# Mutating an antibody against a Halobacteriales CBS domain-containing protein

Target, a CBS domain-containing protein from Halobacteriales: MIETHVAEVMTAPASTIEPTATAAEAAERLRDRAVGSLVVVGDDGIAGIVVESDIVVLVAEHRDPGLPVSSVMTTPVVVVESGDHIAAAAERMQDHGIKRLPVVDDGDLVGVVTTTDLAYYLPRYRTEIVEN

Starting antibody Fv, numbered sequentially along each chain: VH: EVQLQESGPSLVKPSQTLSLTCSVTGDSKSKKSMSWIRKFPGNKLEYMGYIFSSGFARYHPSLKSRISITRDTSKNQHYLQLSSVTTEDTATYYCANRGLKYWGEGTLVTVSA VL: DIVLTQSPATLSVTPGDSVSLSCRASQSVYDNLHWYQQKSHESPRLLIKYTKTLLSGIPSRFSGSGSGTDFTLSINSVETEDFGMYFCQQTDQNPFTFGGGTKLEIK

Predicted complex (target, then binder):
Amino acid sequence: MIETHVAEVMTAPASTIEPTATAAEAAERLRDRAVGSLVVVGDDGIAGIVVESDIVVLVAEHRDPGLPVSSVMTTPVVVVESGDHIAAAAERMQDHGIKRLPVVDDGDLVGVVTTTDLAYYLPRYRTEIVEN
Amino acid sequence: EVQLQESGPSLVKPSQTLSLTCSVTGDSKSKKSMSWIRKFPGNKLEYMGYIFSSGFARYHPSLKSRISITRDTSKNQHYLQLSSVTTEDTATYYCANRGLKYWGEGTLVTVSA
Amino acid sequence: DIVLTQSPATLSVTPGDSVSLSCRASQSVYDNLHWYQQKSHESPRLLIKYTKTLLSGIPSRFSGSGSGTDFTLSINSVETEDFGMYFCQQTDQNPFTFGGGTKLEIK
């Protein structure tokens, strides 16, 4: 179980958005896909991540929903390799206080792994994550 | 600068296993990871599967019970095996990188009695 | 699976004409739609990624547009080397799928 690689459990492909898309477009995609985050991907690869709370902050501060995602996204983004063990992904999530990691395969974005993905394969982690 | 070349038998009998090799030169990413695509008569393309740099492969659901994608990084080769073939598996088979920018030349495999 | 429907199946034109090729997705693929050209006896060639981004070396007469479910590949002033098959592909969800293709042929 903990010998399982991230590539085996991740959601693939990742839900993405370009840095020049608007915050409004990001909000629509988050809603339409029922996902908590979008990986921001530019010409040079992963640029950041936009999460639902970024949109909430934008609204709370009365900022323009026409602003580019690059101006509201979270950086730097923490990633894992597709070949990492799921235990290492869980540790990284815990160390950074985050629930999801973009997954790269030799530099290319290939997916996203979440605490939910880990809980399905690691019942110990699932119980710990869900109850806490 | 990547060069990809498929090779293998051009004729396979029904119920046998189709086995193809993709040889890679140049790009170090393509030595570890690879896509396989096939083109049927009538110009229908199907994305068959992908092997990650870790060696783990994901497959098209309709092929999952019959397909194996593997590699030998020391030989810079990727392998496709498709078991229990029928005439409906007649197609041109390609290997390609993840972004499908670099494609092999393709190899026609005919499944015929 | 996401079905991509390309129309027309065949488009017969004279060099110099401008044309548009349609790709319709069975559900939103956002901008995760890519266009390929395949000439006779060649492997597919990626022309446009993410709806509208031309790959380096692709002539500027090619352009892509659309979003969500409706996408268009446009060729302004078709040249003789443009005849062949054109495929759209989505990478929004596994399995990745291709359209059935449009054959661009000389009238």
């Amino acid at each position: 179980m903990i010998e399982t690689h991230v590539a085996e459990v991740m959601t693939a492909p990742a839900s993405t958005i370009e840095p020049t898309a608007t915050a409004a477009e990001a909000a629509e995609r988050l809603r339409d896909r029922a996902v908590g985050s979008l990986v921001v991907v530019g010409d040079d690869g992963i640029a950041g991540i936009v999460v639902e709370s970024d949109i909430v902050v934008l609204v709370a501060e009365h900022r323009d929903p026409g602003l580019p995602v690059s101006s509201v996204m979270t950086t730097p983004v923490v990633v894992v390799e597709s070949g990492d063990h799921i235990a290492a992904a869980a540790e990284r999530m815990q160390d950074h206080g985050i629930k999801r990691l973009p997954v790269v395969d030799d530099g290319d974005l290939v997916g996203v792994v979440t605490t939910t993905d880990l809980a399905y394969y690691l019942p110990r982690y699932r119980t710990e994550i869900v109850e806490n | 600068e990547v060069q990809l070349q498929e090779s293998g038998p051009s004729l396979v009998k029904p119920s046998q296993t189709l086995s193809l090799t993709c040889s890679v030169t140049g790009d170090s990413k393509s030595k570890k990871s690879m896509s396989w695509i096939r083109k049927f008569p009538g110009n229908k393309l199907e994305y068959m599967g992908y092997i990650f740099s870790s060696g783990f492969a994901r497959y098209h659901p309709s092929l999952k019970s019959r397909i194996s994608i593997t590699r030998d990084t020391s030989k810079n080769q990727h392998y496709l095996q498709l078991s229990s073939v029928t005439t409906e598996d007649t197609a041109t088979y390609y290997c390609a990188n993840r972004g499908l920018k670099y494609w092999g030349e393709g190899t026609l495999v005919t499944v015929s009695a | 699976d996401i079905v991509l429907t390309q129309s027309p199946a065949t488009l017969s034109v004279t060099p110099g004409d401008s044309v548009s090729l349609s790709c319709r997705a069975s559900q939103s693929v956002y901008d995760n739609l890519h266009w390929y050209q395949q000439k006779s006896h060649e492997s597919p060639r990626l022309l446009i990624k993410y709806t509208k981004t031309l790959l380096s070396g692709i002539p500027s007469r090619f352009s892509g547009s659309g979003s969500g479910t409706d996408f268009t590949l446009s060729i302004n002033s078709v040249e003789t080397e443009d005849f062949g098959m054109y495929f759209c592909q989505q990478t929004d969800q596994n399995p990745f799928t291709f359209g059935g293709g449009t054959k661009l042929e000389i009238k």

All structures and binding effects here are computed, not measured, and may be mistaken.

## 1. Heavy R98G + light N94W

Problem: Heavy R98 (CDR-H3) rests against target D108 and V110 and hydrogen-bonds to the L109 backbone. Light N94 (CDR-L3) hydrogen-bonds to the target A12 backbone. Can I make both mutations without losing binding?

Solution: Yes, predicted binding holds steady, and the starting design remains the current lead. Both hydrogen bonds vanish, and heavy K29 and Y50 lose their contacts. A new backbone bond from heavy S33 to target D106 may partly compensate.

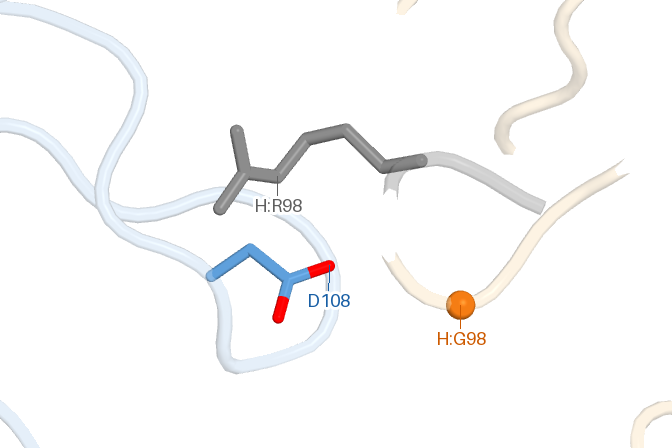
Heavy R98G near target D108, with the old binder overlaid on the new pose (old side chain gray, new orange, target blue). Throughout, dashed lines are the polar contacts of just the one model drawn; a bond that most other predictions lack is treated as absent in the text.

## 2. Heavy R98Y + light Y30L

Problem: Heavy R98 contacts target D108, L109 and V110, while light Y30 (CDR-L1) lies against target R29 and R33. Is this pair bad news?

Solution: Yes, predicted binding suffers, and the mutant is dropped. Both replacements keep the packing, but the bond to target L109 goes. Mutant 1 tolerates that loss, so it is an incomplete explanation, and neither mutation can be singled out.

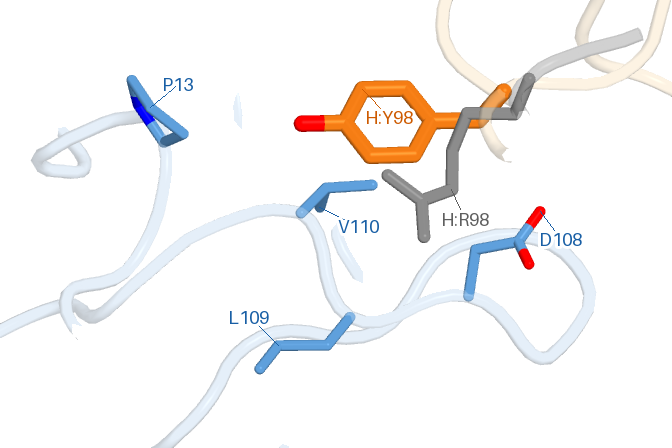
Heavy R98Y with target P13, D108, L109 and V110.

## 3. Heavy F52L

Problem: Heavy F52 (CDR-H2) nestles among target A7, M10, D105 and V110. Is leucine a neutral change?

Solution: Yes, it is predicted to be neutral, so the current lead stays. Leucine reaches only target D105, and heavy Y50 and R58 lose their hydrogen bonds. The contacts do not explain why this costs so little.

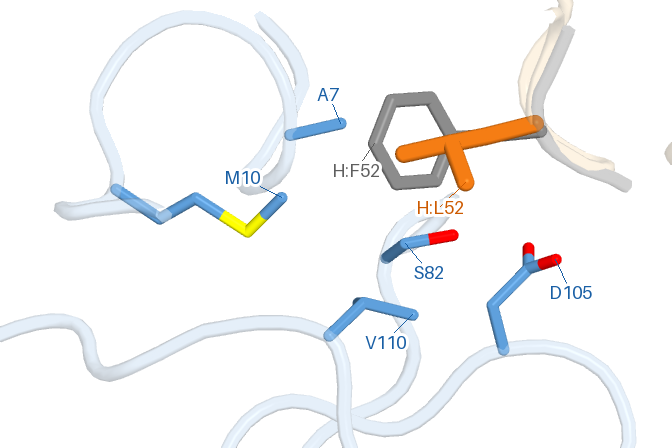
Heavy F52L with target A7, M10, D105 and V110.

## 4. Light S28E

Problem: Light S28 (CDR-L1) only grazes target R33. What happens to binding with glutamate here?

Solution: Binding is expected to stay level, and the mutation is not kept. Glutamate could pair with arginine, but it finds no lasting partner, probably because it sits at the interface's edge.

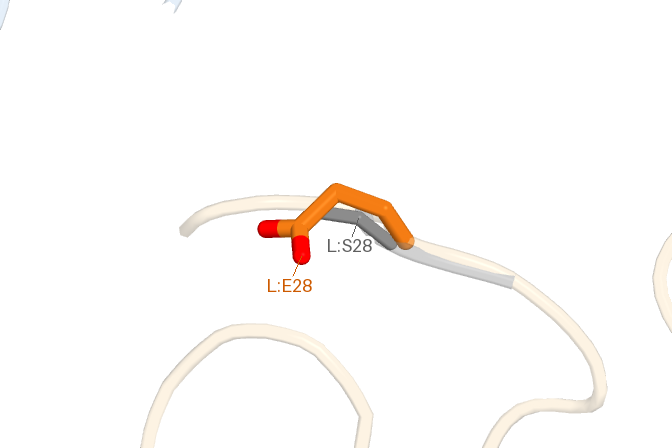
Light S28E, with no target residue close enough to draw.

## 5. Heavy F56V

Problem: Heavy F56 (CDR-H2) leans on target A7 and E8, in a helix. What is the net effect of valine?

Solution: No net effect is predicted, and the current lead stands. Valine keeps both contacts and adds target H5, while heavy Y50 loses its bond to target D105. A smaller nonpolar group apparently suffices.

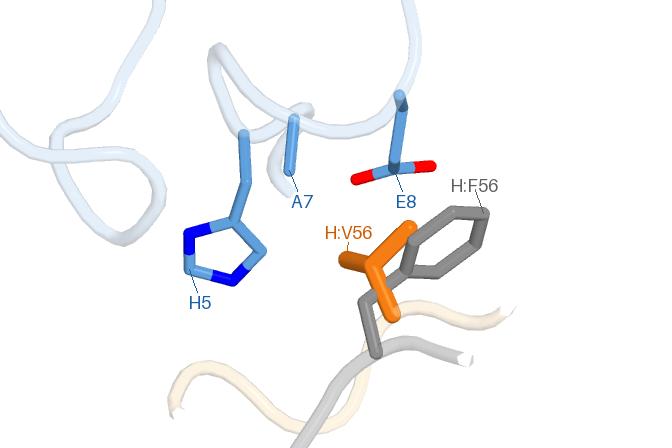
Heavy F56V with target H5, A7 and E8.

## 6. Light F96H

Problem: Light F96 (CDR-L3) sits against P13 in a target loop. Can I substitute histidine without losing binding?

Solution: No, predicted binding drops sharply, and F96 stays. The mutant has no reliable modelled pose. Proline rings pair well with nonpolar aromatic faces, which the smaller, more polar histidine probably imitates poorly.

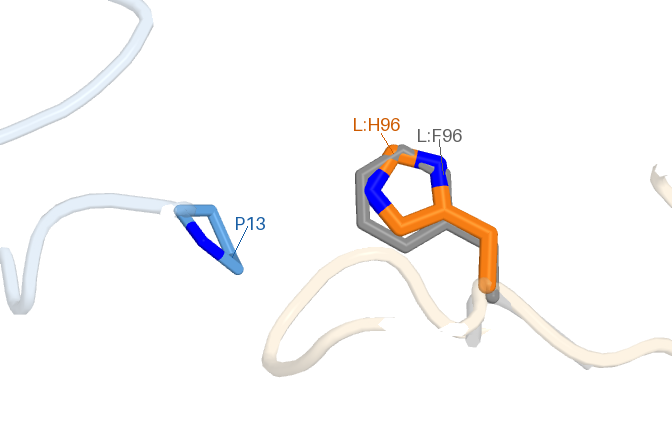
Light F96H with target P13.

## 7. Heavy K32S + light D92S

Problem: Heavy K32 (CDR-H1) brushes target D106, and light D92 (CDR-L3) forms a salt bridge with target R33. Are two serines bad news?

Solution: Yes, predicted binding suffers badly, and both are discarded. No dependable pose emerges. Losing the salt bridge is a plausible cause, but the lysine's charge disappears too.

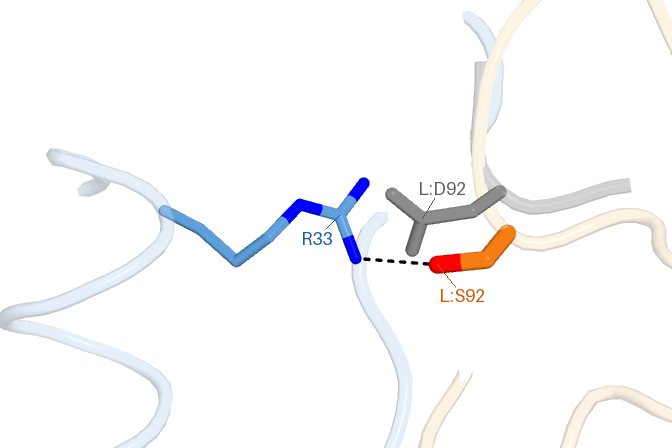
Light D92S with target R33.

## 8. Light Y30R

Problem: Light Y30 lies along target R29 and R33, in a helix. Is arginine a neutral change?

Solution: No, it is predicted to be highly detrimental, so Y30 stays. The complex cannot be modelled with confidence. Tyrosine can pack against arginines without a charge penalty, whereas a third arginine probably repels them.

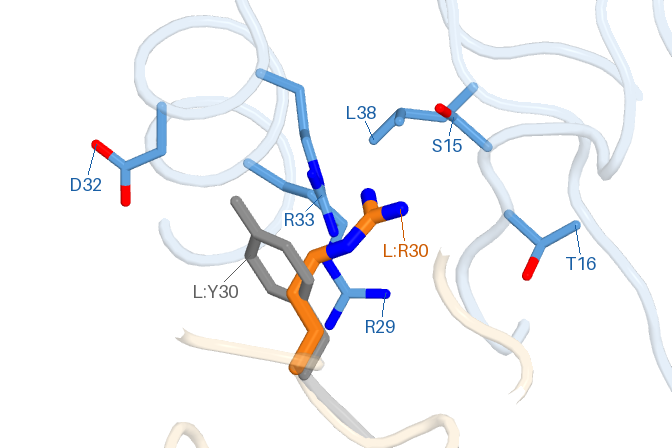
Light Y30R overlaid on the earlier design's pose, with target R29, D32 and R33.

## 9. Light Y30R + K52H

Problem: Light Y30 contacts target R29 and R33, while light K52 (CDR-L2) has no regular partner. What happens when both change?

Solution: Predicted binding deteriorates greatly, and the current lead is unchanged. The pose is again uncertain. Y30R alone does comparable damage, and removing the lysine's charge does not rescue it.

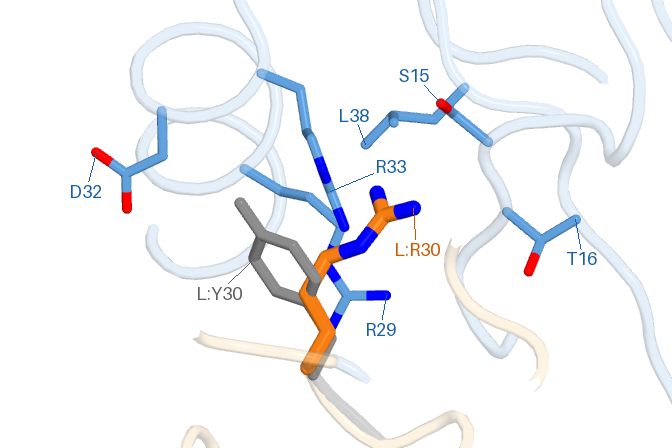
Light Y30R from the double mutant, overlaid on the earlier design's pose, with target R29, D32 and R33.

## 10. Heavy R58Q + light F96H

Problem: Heavy R58 (CDR-H2) hydrogen-bonds to the backbone of target A7 and M10, and light F96 covers target P13. What is the net effect of this pair?

Solution: A large net loss is predicted, and neither is kept. The shorter glutamine merely skims target A12, and histidine loses hold of P13. F96H is very damaging alone, so the cost of R58Q is unknown.

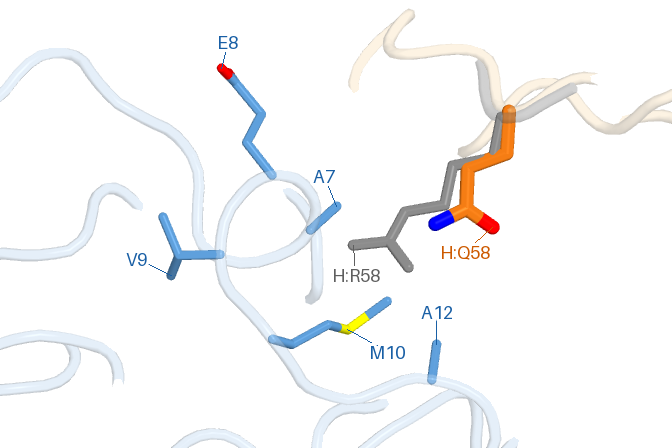
Heavy R58Q with target A7, M10 and A12.

## 11. Heavy S53W + light Y30F

Problem: Heavy S53 (CDR-H2) hydrogen-bonds to target D105 through both backbone and side chain. Light Y30 meets target R29 and R33. Can I make these mutations without losing binding?

Solution: No, predicted binding falls steeply, and the mutant is set aside. Its placement is unreliable. Tryptophan may crowd a spot that fits serine, though tyrosine's missing hydroxyl could also matter.

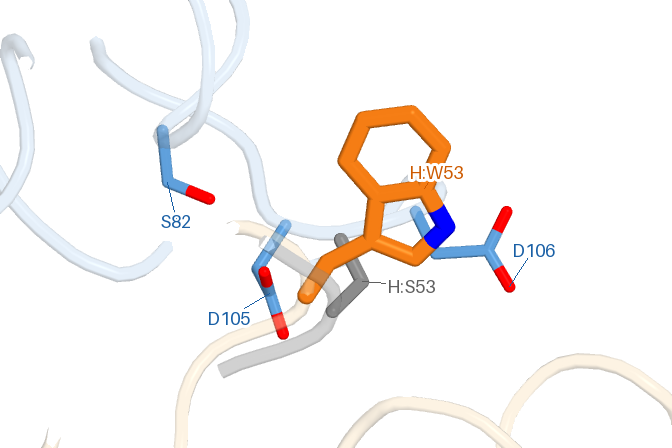
Heavy S53W with target S82, D105 and D106.

## 12. Heavy R58Q + light D92Y

Problem: Heavy R58 bonds to the backbone of target A7 and M10, and light D92 pairs with target R33. Is replacing both bad news?

Solution: Yes, predicted binding suffers heavily, so the current lead stays. No trustworthy pose results. Like mutant 7, this one removes the acid facing target R33, suggesting that it matters, although neither mutant isolates it.

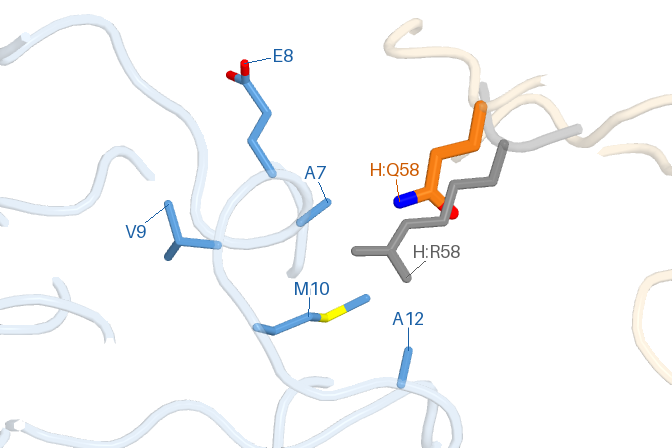
Heavy R58Q from this mutant, with target A7, M10 and A12.

## 13. Heavy K32R

Problem: Heavy K32 makes only glancing contact with D106 in a target loop. Is arginine a neutral change?

Solution: No, it is predicted to be beneficial, and this mutant becomes the current lead. Arginine forms a salt bridge with target D106, probably helped by its longer reach and broad charged tip. The gain comes despite heavy Y50 losing its bond to target D105.

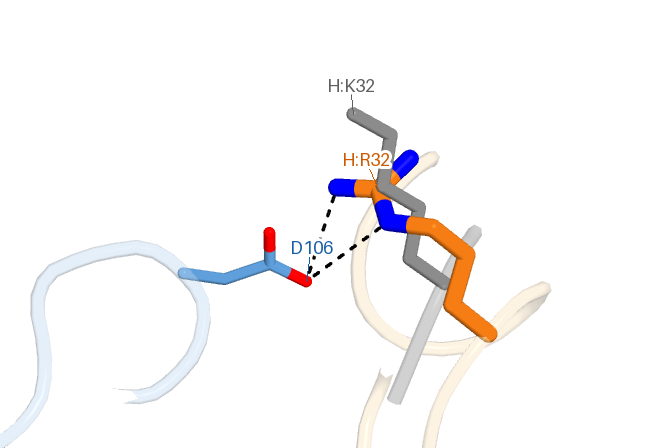
Heavy K32R with target D106.

## 14. Heavy K101D + light D31N

Problem: In the current lead, neither heavy K101 (CDR-H3) nor light D31 (CDR-L1) holds a target contact, though D31 lies near target E18 in the starting design. What happens when both change?

Solution: Predicted binding improves, and both mutations join K32R in the current lead. Light N31 hydrogen-bonds to target E18, plausibly turning repulsion into attraction. Heavy D101 makes no lasting contact but could act indirectly, so the credit cannot be divided.

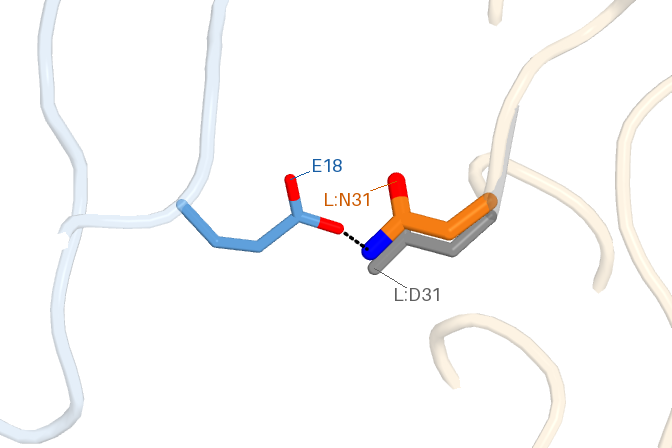
Light D31N with target E18.

## 15. Heavy R98N

Problem: Heavy R98 now packs against D108, in a target strand, and forms a salt bridge with it. What is the net effect of asparagine?

Solution: A net loss is predicted, so R98 stays. Short, uncharged asparagine scarcely reaches target D108. The lost bridge probably matters in this background; mutant 1 tolerates glycine, but its parent lacks that bridge.

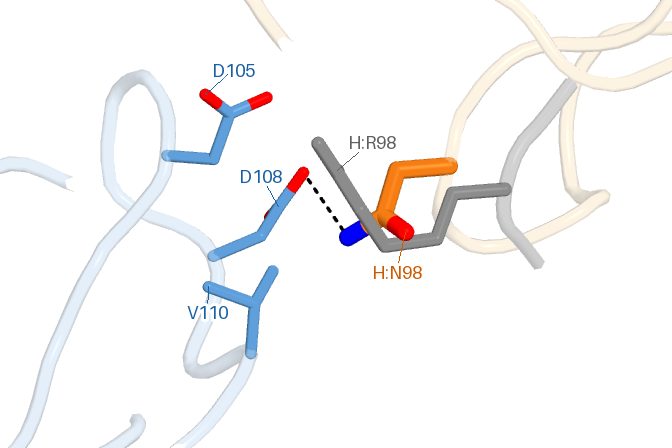
Heavy R98N with target D105, D108 and V110.

## What this target wants

The best design is mutant 14, carrying heavy K32R + K101D + light D31N. It has a confidently modelled interface and is predicted to bind far better than the start.

Final sequence: VH: EVQLQESGPSLVKPSQTLSLTCSVTGDSKSKRSMSWIRKFPGNKLEYMGYIFSSGFARYHPSLKSRISITRDTSKNQHYLQLSSVTTEDTATYYCANRGLDYWGEGTLVTVSA VL: DIVLTQSPATLSVTPGDSVSLSCRASQSVYNNLHWYQQKSHESPRLLIKYTKTLLSGIPSRFSGSGSGTDFTLSINSVETEDFGMYFCQQTDQNPFTFGGGTKLEIK

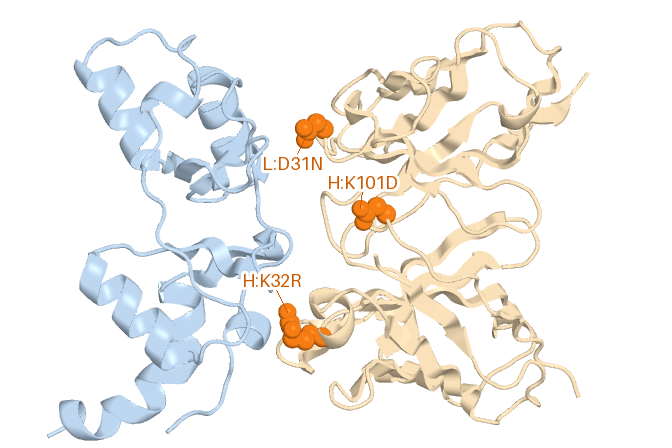
The final complex, with the target pale blue, the binder pale orange and the mutated side chains as orange spheres.

The predictions favor matching the target's charged patches. Its acidic D106 and D108 suit arginines at heavy 32 and 98, supported by heavy K29. Target D105 takes hydrogen bonds from the small heavy S53, and target E18 accepts one from a neutral amide at light 31. The basic R29 and R33 patch suits tyrosine at light 30 and, probably, an acid at light 92.

The predictions also favor phenylalanine at light 96, against target P13. Heavy 52 and 56 tolerate smaller nonpolar residues without gain, and heavy Y50's hydrogen bond appears dispensable.

The clearest changes to avoid are arginine at light 30, histidine at light 96 and asparagine at heavy 98. Bulk at heavy 53 and replacement of heavy R58 or light D92 look risky, but that evidence comes only from double mutants.